The target is a bacterial DUF1330 domain-containing protein: MTAPAYLLVEMKISDPERYKQYMAEAPAAVKAAGGEYLVRGGRHECLEGDWNPARVAMLRFPSYEAAKSFYDGQMYRAARVHRQDATDYFNMVLVEGVDAPV

The starting binder is a nanobody, numbered sequentially along its chain: QVQLVESGGGLVQPGGSLRLSCAASGFTFSDRAMNWYRQVPGQGLEWVTSILPSGTTVYADSVKGRFTVSRDNPKSTVSLQMNSLKPEDTGVYYCMADGQGYDEPDHWGQGTQVTVSS

Modelled complex:
């Protein structure tokens, strides 16, 4: 069985118009790799500690390899160009999920 | 109000062809990624293809080489040419326009039935 994998993403958008192009193109790359958005800029709040991101996204992929193929793939690389210099920060972490077949 | 209306579905024999069309209104079509999905009864919704504002296309492995997506921005339509159809292509085909996250969810059409049967 293959555990799912997740991308945990935080960013602060500094150029909304350029970032909008990234948002328009990135979903196709996600779909092609079998992924889906679980969180895409939804409401959030810091309940404990000092981590207080401006905007959060979370994606699920069917495997760690699928998520890496998404990130390294030509389609995502093309989309990613549009967020260059459009954020004050952008952090993306790939995390292997638990193997929960049911 | 966003509206997506699919058409062109029907009954066809294996090996046959169909062309689906999706008429869009209520948004700026030319800067929106458009998608086709399908649902086979008893199975989940399956992504079939996307076409970006740039015209770039991407396909699920199960339809590569057989299906071709295109868009006509002046007419606000996206089309899906389906060739070499197989029984496993049977399902309800949906047109979808990408939303922009939390404030704008994805927009879906009503679907059109495609049946591939001998």
């Amino acid at each position: 069985m293959t555990a799912p994998a997740y991308l945990l993403v935080e960013m602060k958008i500094s150029d909304p118009e350029r970032y909008k192009q990234y948002m328009a193109e990135a979903p196709a790359a996600v779909k092609a790799a079998g992924g889906e958005y679980l969180v895409r800029g939804g409401r959030h709040e810091c309940l404990e500690g000092d981590w207080n991101p401006a905007r959060v996204a979370m994606l699920r992929f069917p495997s760690y390899e699928a998520a890496k193929s998404f990130y390294d793939g030509q389609m995502y690389r093309a989309a990613r160009v549009h967020r260059q210099d459009a954020t004050d920060y952008f952090n993306m972490v790939l995390v292997e999920g638990v193997d929960a077949p049911v | 109000q966003v509206q997506l209306v699919e058409s062109g579905g029907g009954l066809v024999q294996p090996g046959g062809s169909l062309r689906l069309s999706c008429a869009a209104s209520g948004f700026t079509f030319s800067d929106r990624a458009m998608n086709w999905y399908r649902q086979v009864p008893g199975q989940g919704l399956e992504w079939v293809t996307s076409i970006l504002p740039s015209g770039t296309t991407v396909y699920a492995d199960s339809v590569k080489g057989r299906f071709t997506v295109s868009r006509d921005n002046p007419k606000s339509t996206v089309s899906l040419q389906m060739n070499s159809l197989k029984p496993e292509d049977t399902g309800v085909y949906y047109c979808m326009a990408d939303g922009q996250g939390y404030d704008e969810p994805d927009h879906w059409g009503q679907g059109t039935q495609v049946t591939v049967s001998s």

Structures and outcomes alike are computed, not measured, so every statement about binding is a prediction from a modeled interface.

## Variant 1

What happens when the binder's CDR3 takes G99Q and G101Q?

Predicted binding is greatly reduced. In the baseline, the starting design, G99 hydrogen-bonds through its backbone to target R40, which G101 grazes. The variant has no reliable pose, perhaps because the loop needs glycine's compactness or flexibility.

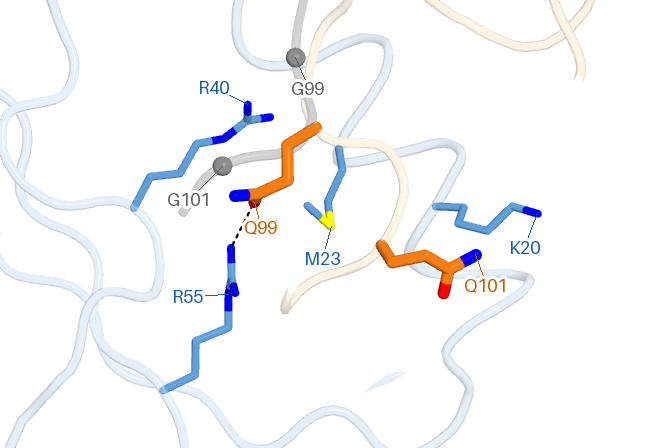
G99Q and G101Q near target R40, with old side chains gray, new ones orange and target residues blue. In every panel, a dashed line is a polar contact in that particular model; the description keeps to bonds found in a majority of the models.

## Variant 2

How do N35W in CDR1 and S50Y in CDR2 fare?

They rank far lower. Both original residues lightly touch target K31, and S50 also brushes target A28. Two large rings may not fit against this helix, and no dependable pose emerges.

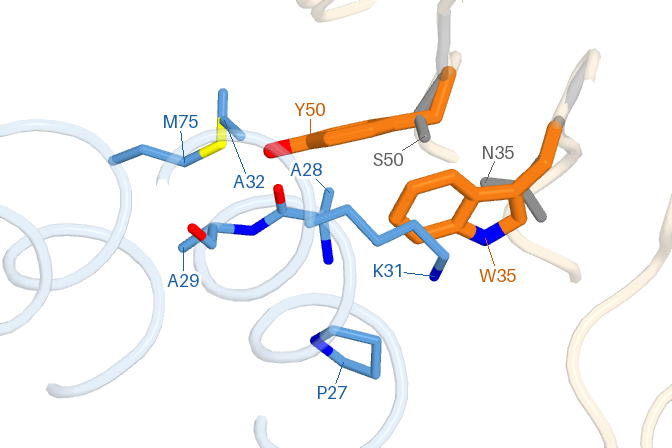
N35W and S50Y on the baseline pose, near target A28 and K31.

## Variant 3

What follows from L52G in CDR2 and D98L in CDR3?

They are predicted to weaken binding severely. L52 rests against target E25, and D98 forms a salt bridge with target K31. Glycine removes the packing side chain and leucine the charge, and either could explain the uncertain pose.

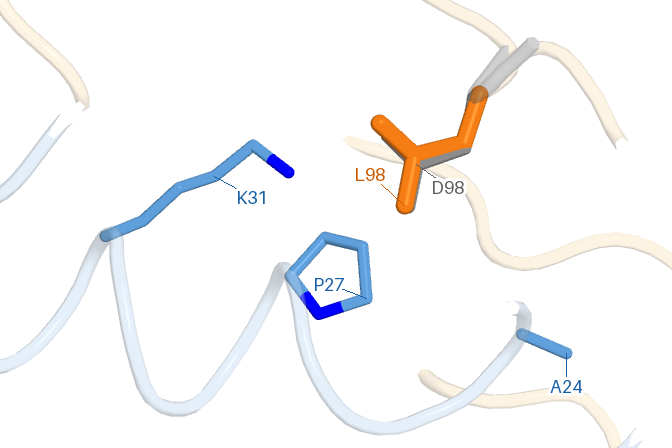
D98L on the baseline pose, near target K31.

## Variant 4

Does pairing N35W with Y102R in CDR3 help?

The pair is predicted to be very harmful, leaving no credible pose. Y102 normally lies against target G41 and G42 and makes a backbone-to-backbone hydrogen bond with target R40. Arginine may be repelled here, though the bulky W35 could also be responsible.

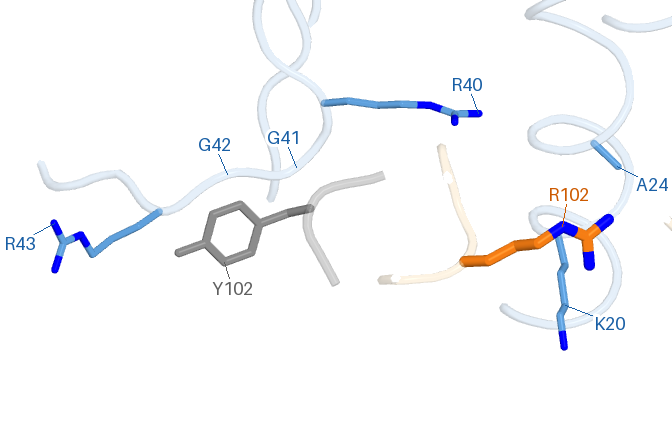
Y102R on the baseline pose, near target R40, G41 and G42.

## Variant 5

Where do the CDR2 mutations L52Y and V58H rank?

Far below the baseline. L52 contacts target E25, while V58 meets the hydrophobic target M75. Larger, more polar rings may suit these spots poorly, but the pose is too uncertain to say.

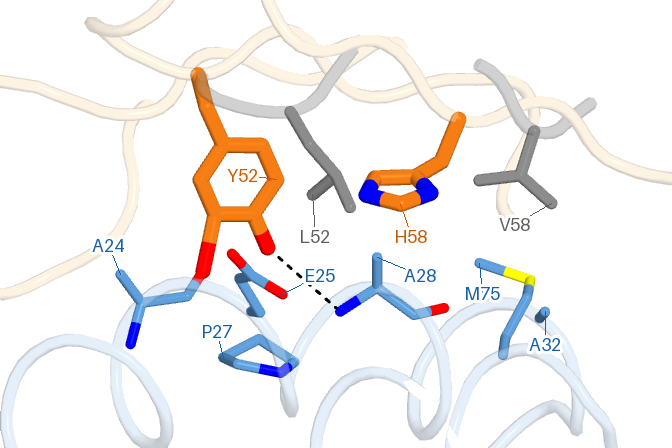
L52Y and V58H near target E25 and M75.

## Variant 6

What do A33W in CDR1 and Y102F do?

Predicted binding drops sharply, with no convincing pose. A33 only skims target A24, and tryptophan adds considerable bulk there. F102 keeps the ring that lay on target G41 and G42, but the missing hydroxyl could still matter.

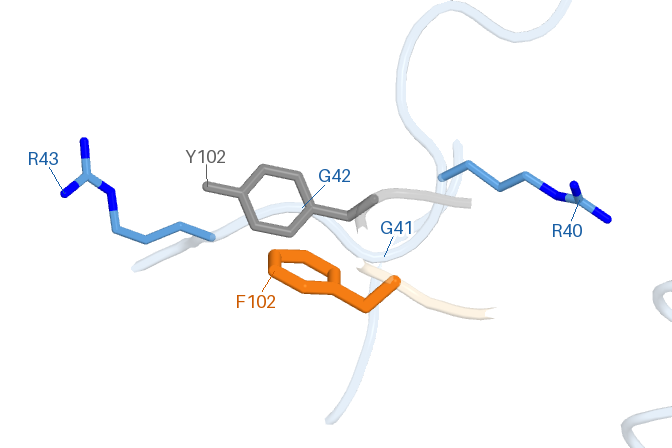
Y102F on the baseline pose, near target G41 and G42.

## Variant 7

How do L52V and D98E compare with the baseline?

They rank lower. V52 still contacts target E25, while E98 lies against target P27 and bridges to target R40 instead of K31. Binder P53 gains contact with target A24, and binder S54 hydrogen-bonds to E25.

However, binder Y37 and W47 lose their contacts with target K31 and A32, respectively, and G99 loses its bond to R40. These losses may outweigh the gains.

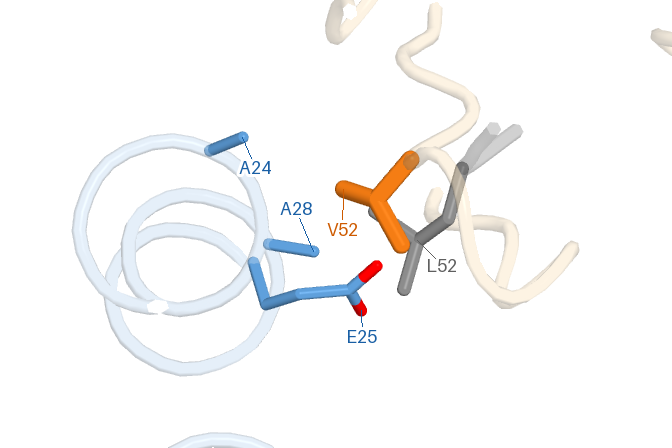
L52V near target A24, E25 and A28.

## Variant 8

What is the effect of S50R with Y102K?

Predicted binding is much reduced, and the pose becomes unreliable. Positive charges replace a serine near target K31 and a tyrosine beside target R40, so repulsion is plausible.

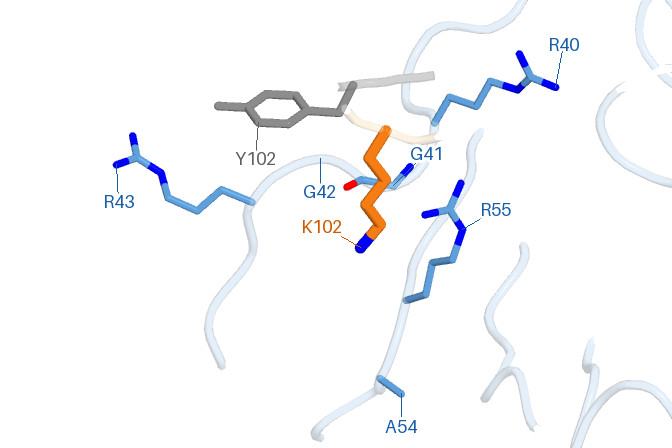
Y102K on the baseline pose, near target R40, R43 and R55.

## Variant 9

What about A33R and L52R?

The variant ranks far lower. The original residues sit by target A24 and E25. Arginine could in principle pair with E25, but no trustworthy pose appears, possibly because two long side chains crowd the helix.

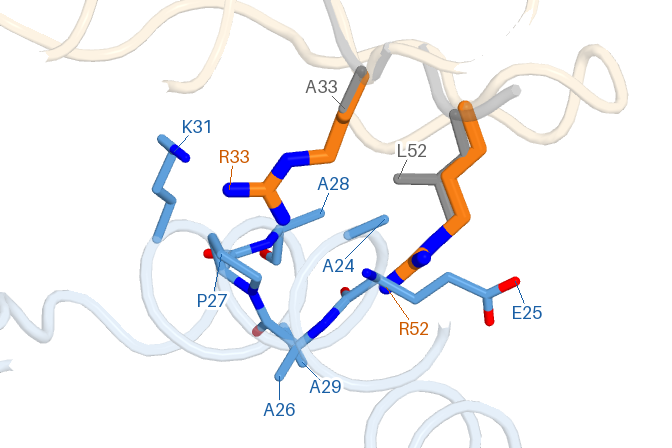
A33R and L52R on the baseline pose, near target A24 and E25.

## Variant 10

Do N35S and V58F change predicted binding?

Yes, it is reduced. Serine shortens a residue that grazes target K31, and phenylalanine enlarges the one against target M75. With no reliable pose, contacts cannot explain the decline.

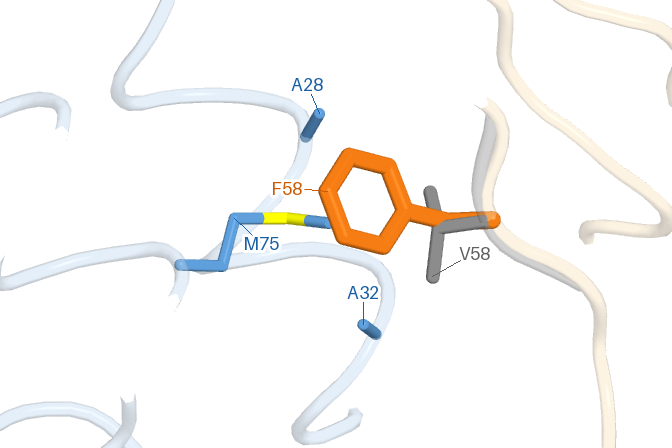
V58F on the baseline pose, near target A28, A32 and M75.

## Variant 11

How does the binder respond to S50I and V58T?

Predicted binding weakens greatly, and the pose is uncertain. Isoleucine adds bulk near target A28 and K31, while threonine puts a hydroxyl where valine met target M75. Either may be a mismatch.

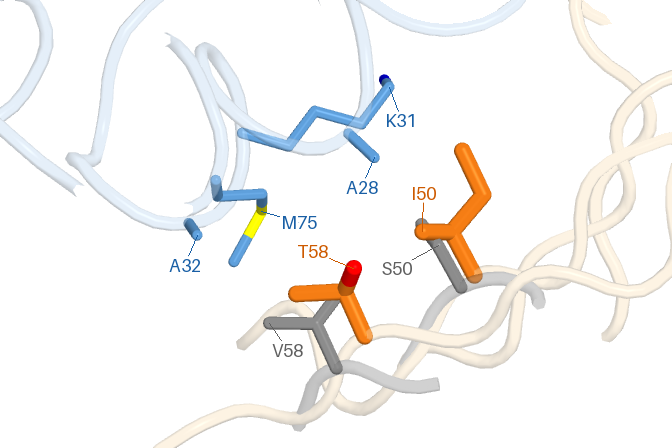
S50I and V58T near target A28, K31 and M75.

## Variant 12

What comes of G101F and Y102K?

They are predicted to be highly harmful. Both positions adjoin target R40, and the variant lacks a dependable pose. Replacing glycine may distort the loop, while lysine removes the ring covering target G41 and G42.

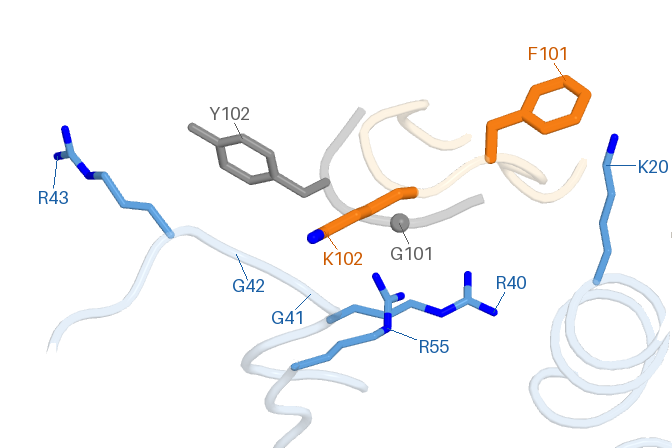
G101F and Y102K on the baseline pose, near target R40, G41 and G42.

## Variant 13

How does L52Y fare alongside D98E?

This combination ranks far lower, without a credible pose. Glutamate retains the charge that paired with target K31. Since D98E did less badly alongside L52V, tyrosine probably fits worse than valine beside target E25.

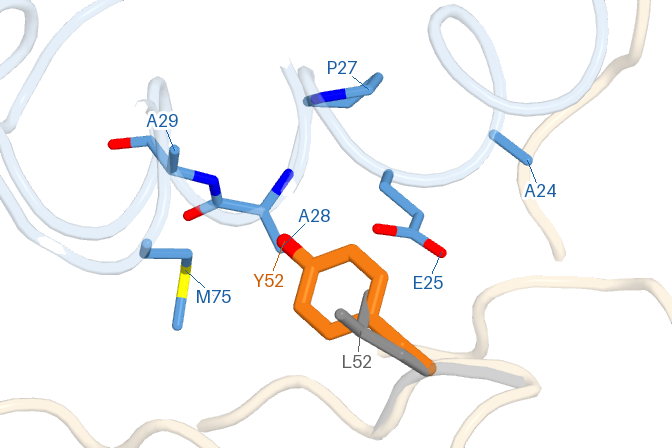
L52Y on the baseline pose, near target E25 and A28.

## Variant 14

What results from S50V and G101Q?

Predicted binding falls steeply. The original residues only brush the target, S50 at A28 and K31, and G101 at R40. Light contact need not mean spare room, although the uncertain pose leaves the cause open.

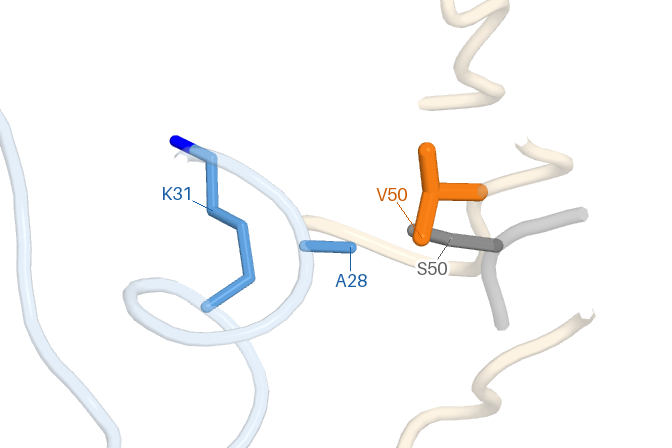
S50V near target A28 and K31.

## Variant 15

Where does L52F with Q100N in CDR3 land?

Far below the baseline, with no convincing pose. Asparagine shortens a residue that only skims target K20, M23 and R40. Phenylalanine, like tyrosine, may be too bulky beside target E25.

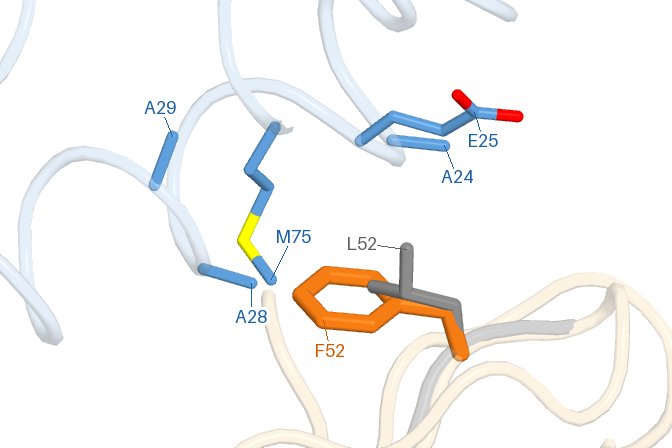
L52F on the baseline pose, near target E25 and A28.

## Variant 16

What happens with D98E and Q100F?

Predicted binding is greatly improved, and this variant becomes the baseline. The longer E98 keeps the salt bridge to target K31, adds one to target R40 and rests against target P27. Where Q100 made only glancing contact, F100 packs against target K20, M23 and A24, and its backbone hydrogen-bonds to target R55. Binder E104 also gains a salt bridge with K20.

The ring plausibly suits the nonpolar surface of methionine, alanine and lysine's carbon chain. Neither mutation is tested alone, so the credit cannot be divided.

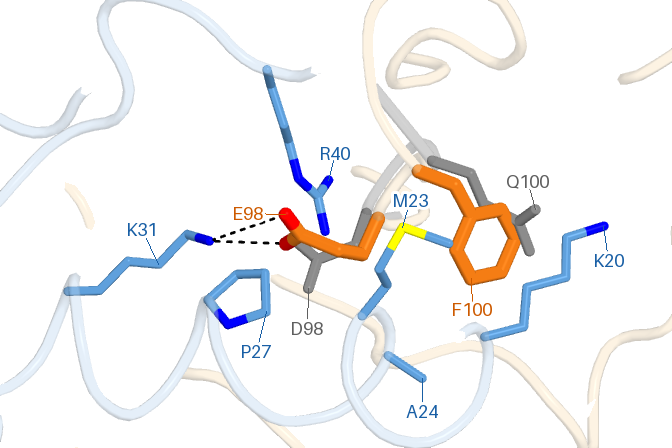
D98E and Q100F near target K20, M23, A24, P27, K31 and R40.

## Variant 17

How do G99T and F100I affect this baseline?

They are predicted to weaken binding greatly. T99 loses the backbone bond to target R40, only grazing it and target M23. Of F100's contacts, I100 keeps just target A24.

Binder Y102 picks up target I13 but loses its R40 bond and its contact with target G42, and binder E104 loses its bridge to target K20. The loop appears to work as a unit.

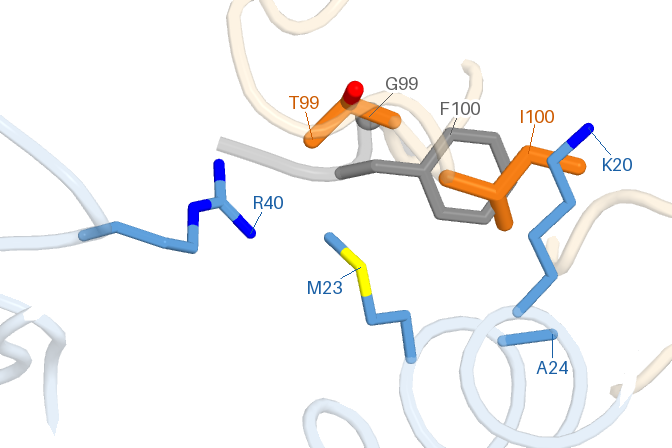
G99T and F100I near target K20, M23, A24 and R40.

## Variant 18

What do L52T and the CDR3 mutation P105A bring?

The variant ranks higher and becomes the baseline, retaining E98 and F100. L52 lay against target E25 and A28, whereas T52 both packs against E25 and hydrogen-bonds to it. Binder S54 adds backbone and side-chain bonds to E25. Binder T56 takes over target M75 from V58, while Y37 loses target K31 and W47 loses target A32.

Small hydroxyl-bearing residues plausibly suit the glutamate. Position 105 makes no lasting target contact before or after, but removing proline could contribute by changing the loop.

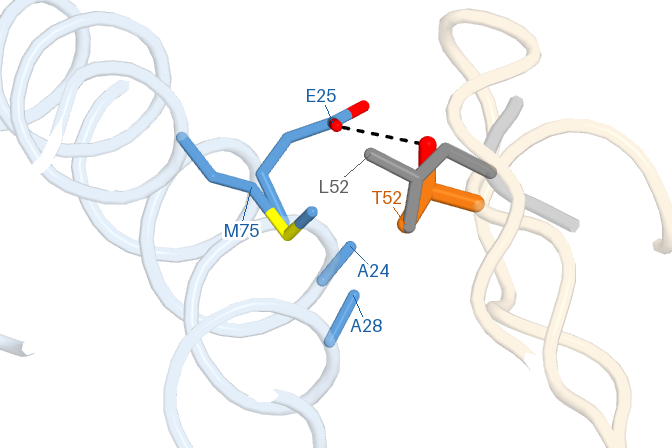
L52T near target E25 and A28.

## Variant 19

What is the outcome of T52Q with G101Q?

Predicted binding is sharply reduced, with no reliable pose. Glutamine can form hydrogen bonds but may be too long to copy threonine's fit against target E25. Losing the glycine beside target R40 could equally be responsible.

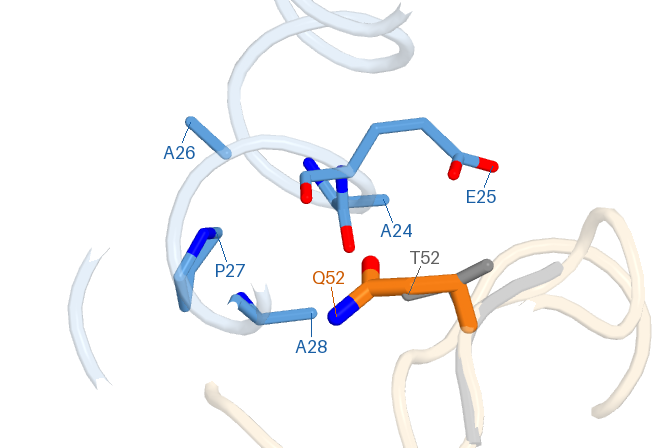
T52Q on the baseline pose, near target E25.

## The best design and what the target wants

Variant 18, carrying L52T, D98E, Q100F and P105A, is the best overall. It ranks far above the start and has a confidently modeled interface.

Its sequence is: QVQLVESGGGLVQPGGSLRLSCAASGFTFSDRAMNWYRQVPGQGLEWVTSITPSGTTVYADSVKGRFTVSRDNPKSTVSLQMNSLKPEDTGVYYCMAEGFGYDEADHWGQGTQVTVSS

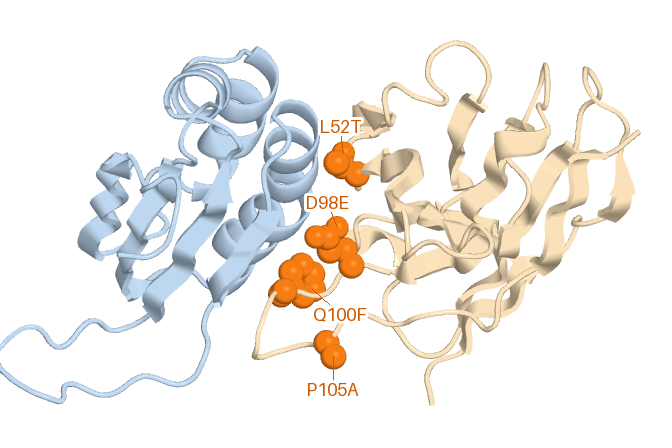
The final complex, with the target pale blue, the binder pale orange and side chains that differ from the start as orange spheres.

The predictions favor a CDR3 with an aromatic F100 against target K20, M23 and A24, and acidic residues facing the target's positive charges. In the final model, binder E98 pairs with target K31, D103 with R55 and E104 with K20. They also favor keeping binder G99 and Y102, whose backbones bond to target R40, along with G101.

In CDR2, they favor small polar side chains, T52 and S54, beside target E25. Compact binder residues complete the packing: P53 on target A24, T56 on M75, and V58 on A28 and A32. Framework W47 rests against target K31.

The predictions disfavor bulk at binder positions 33, 35, 50 and 52, positive charge at 102, and replacing either glycine at 99 or 101. Because every variant carries two mutations, these preferences for individual positions remain inferences.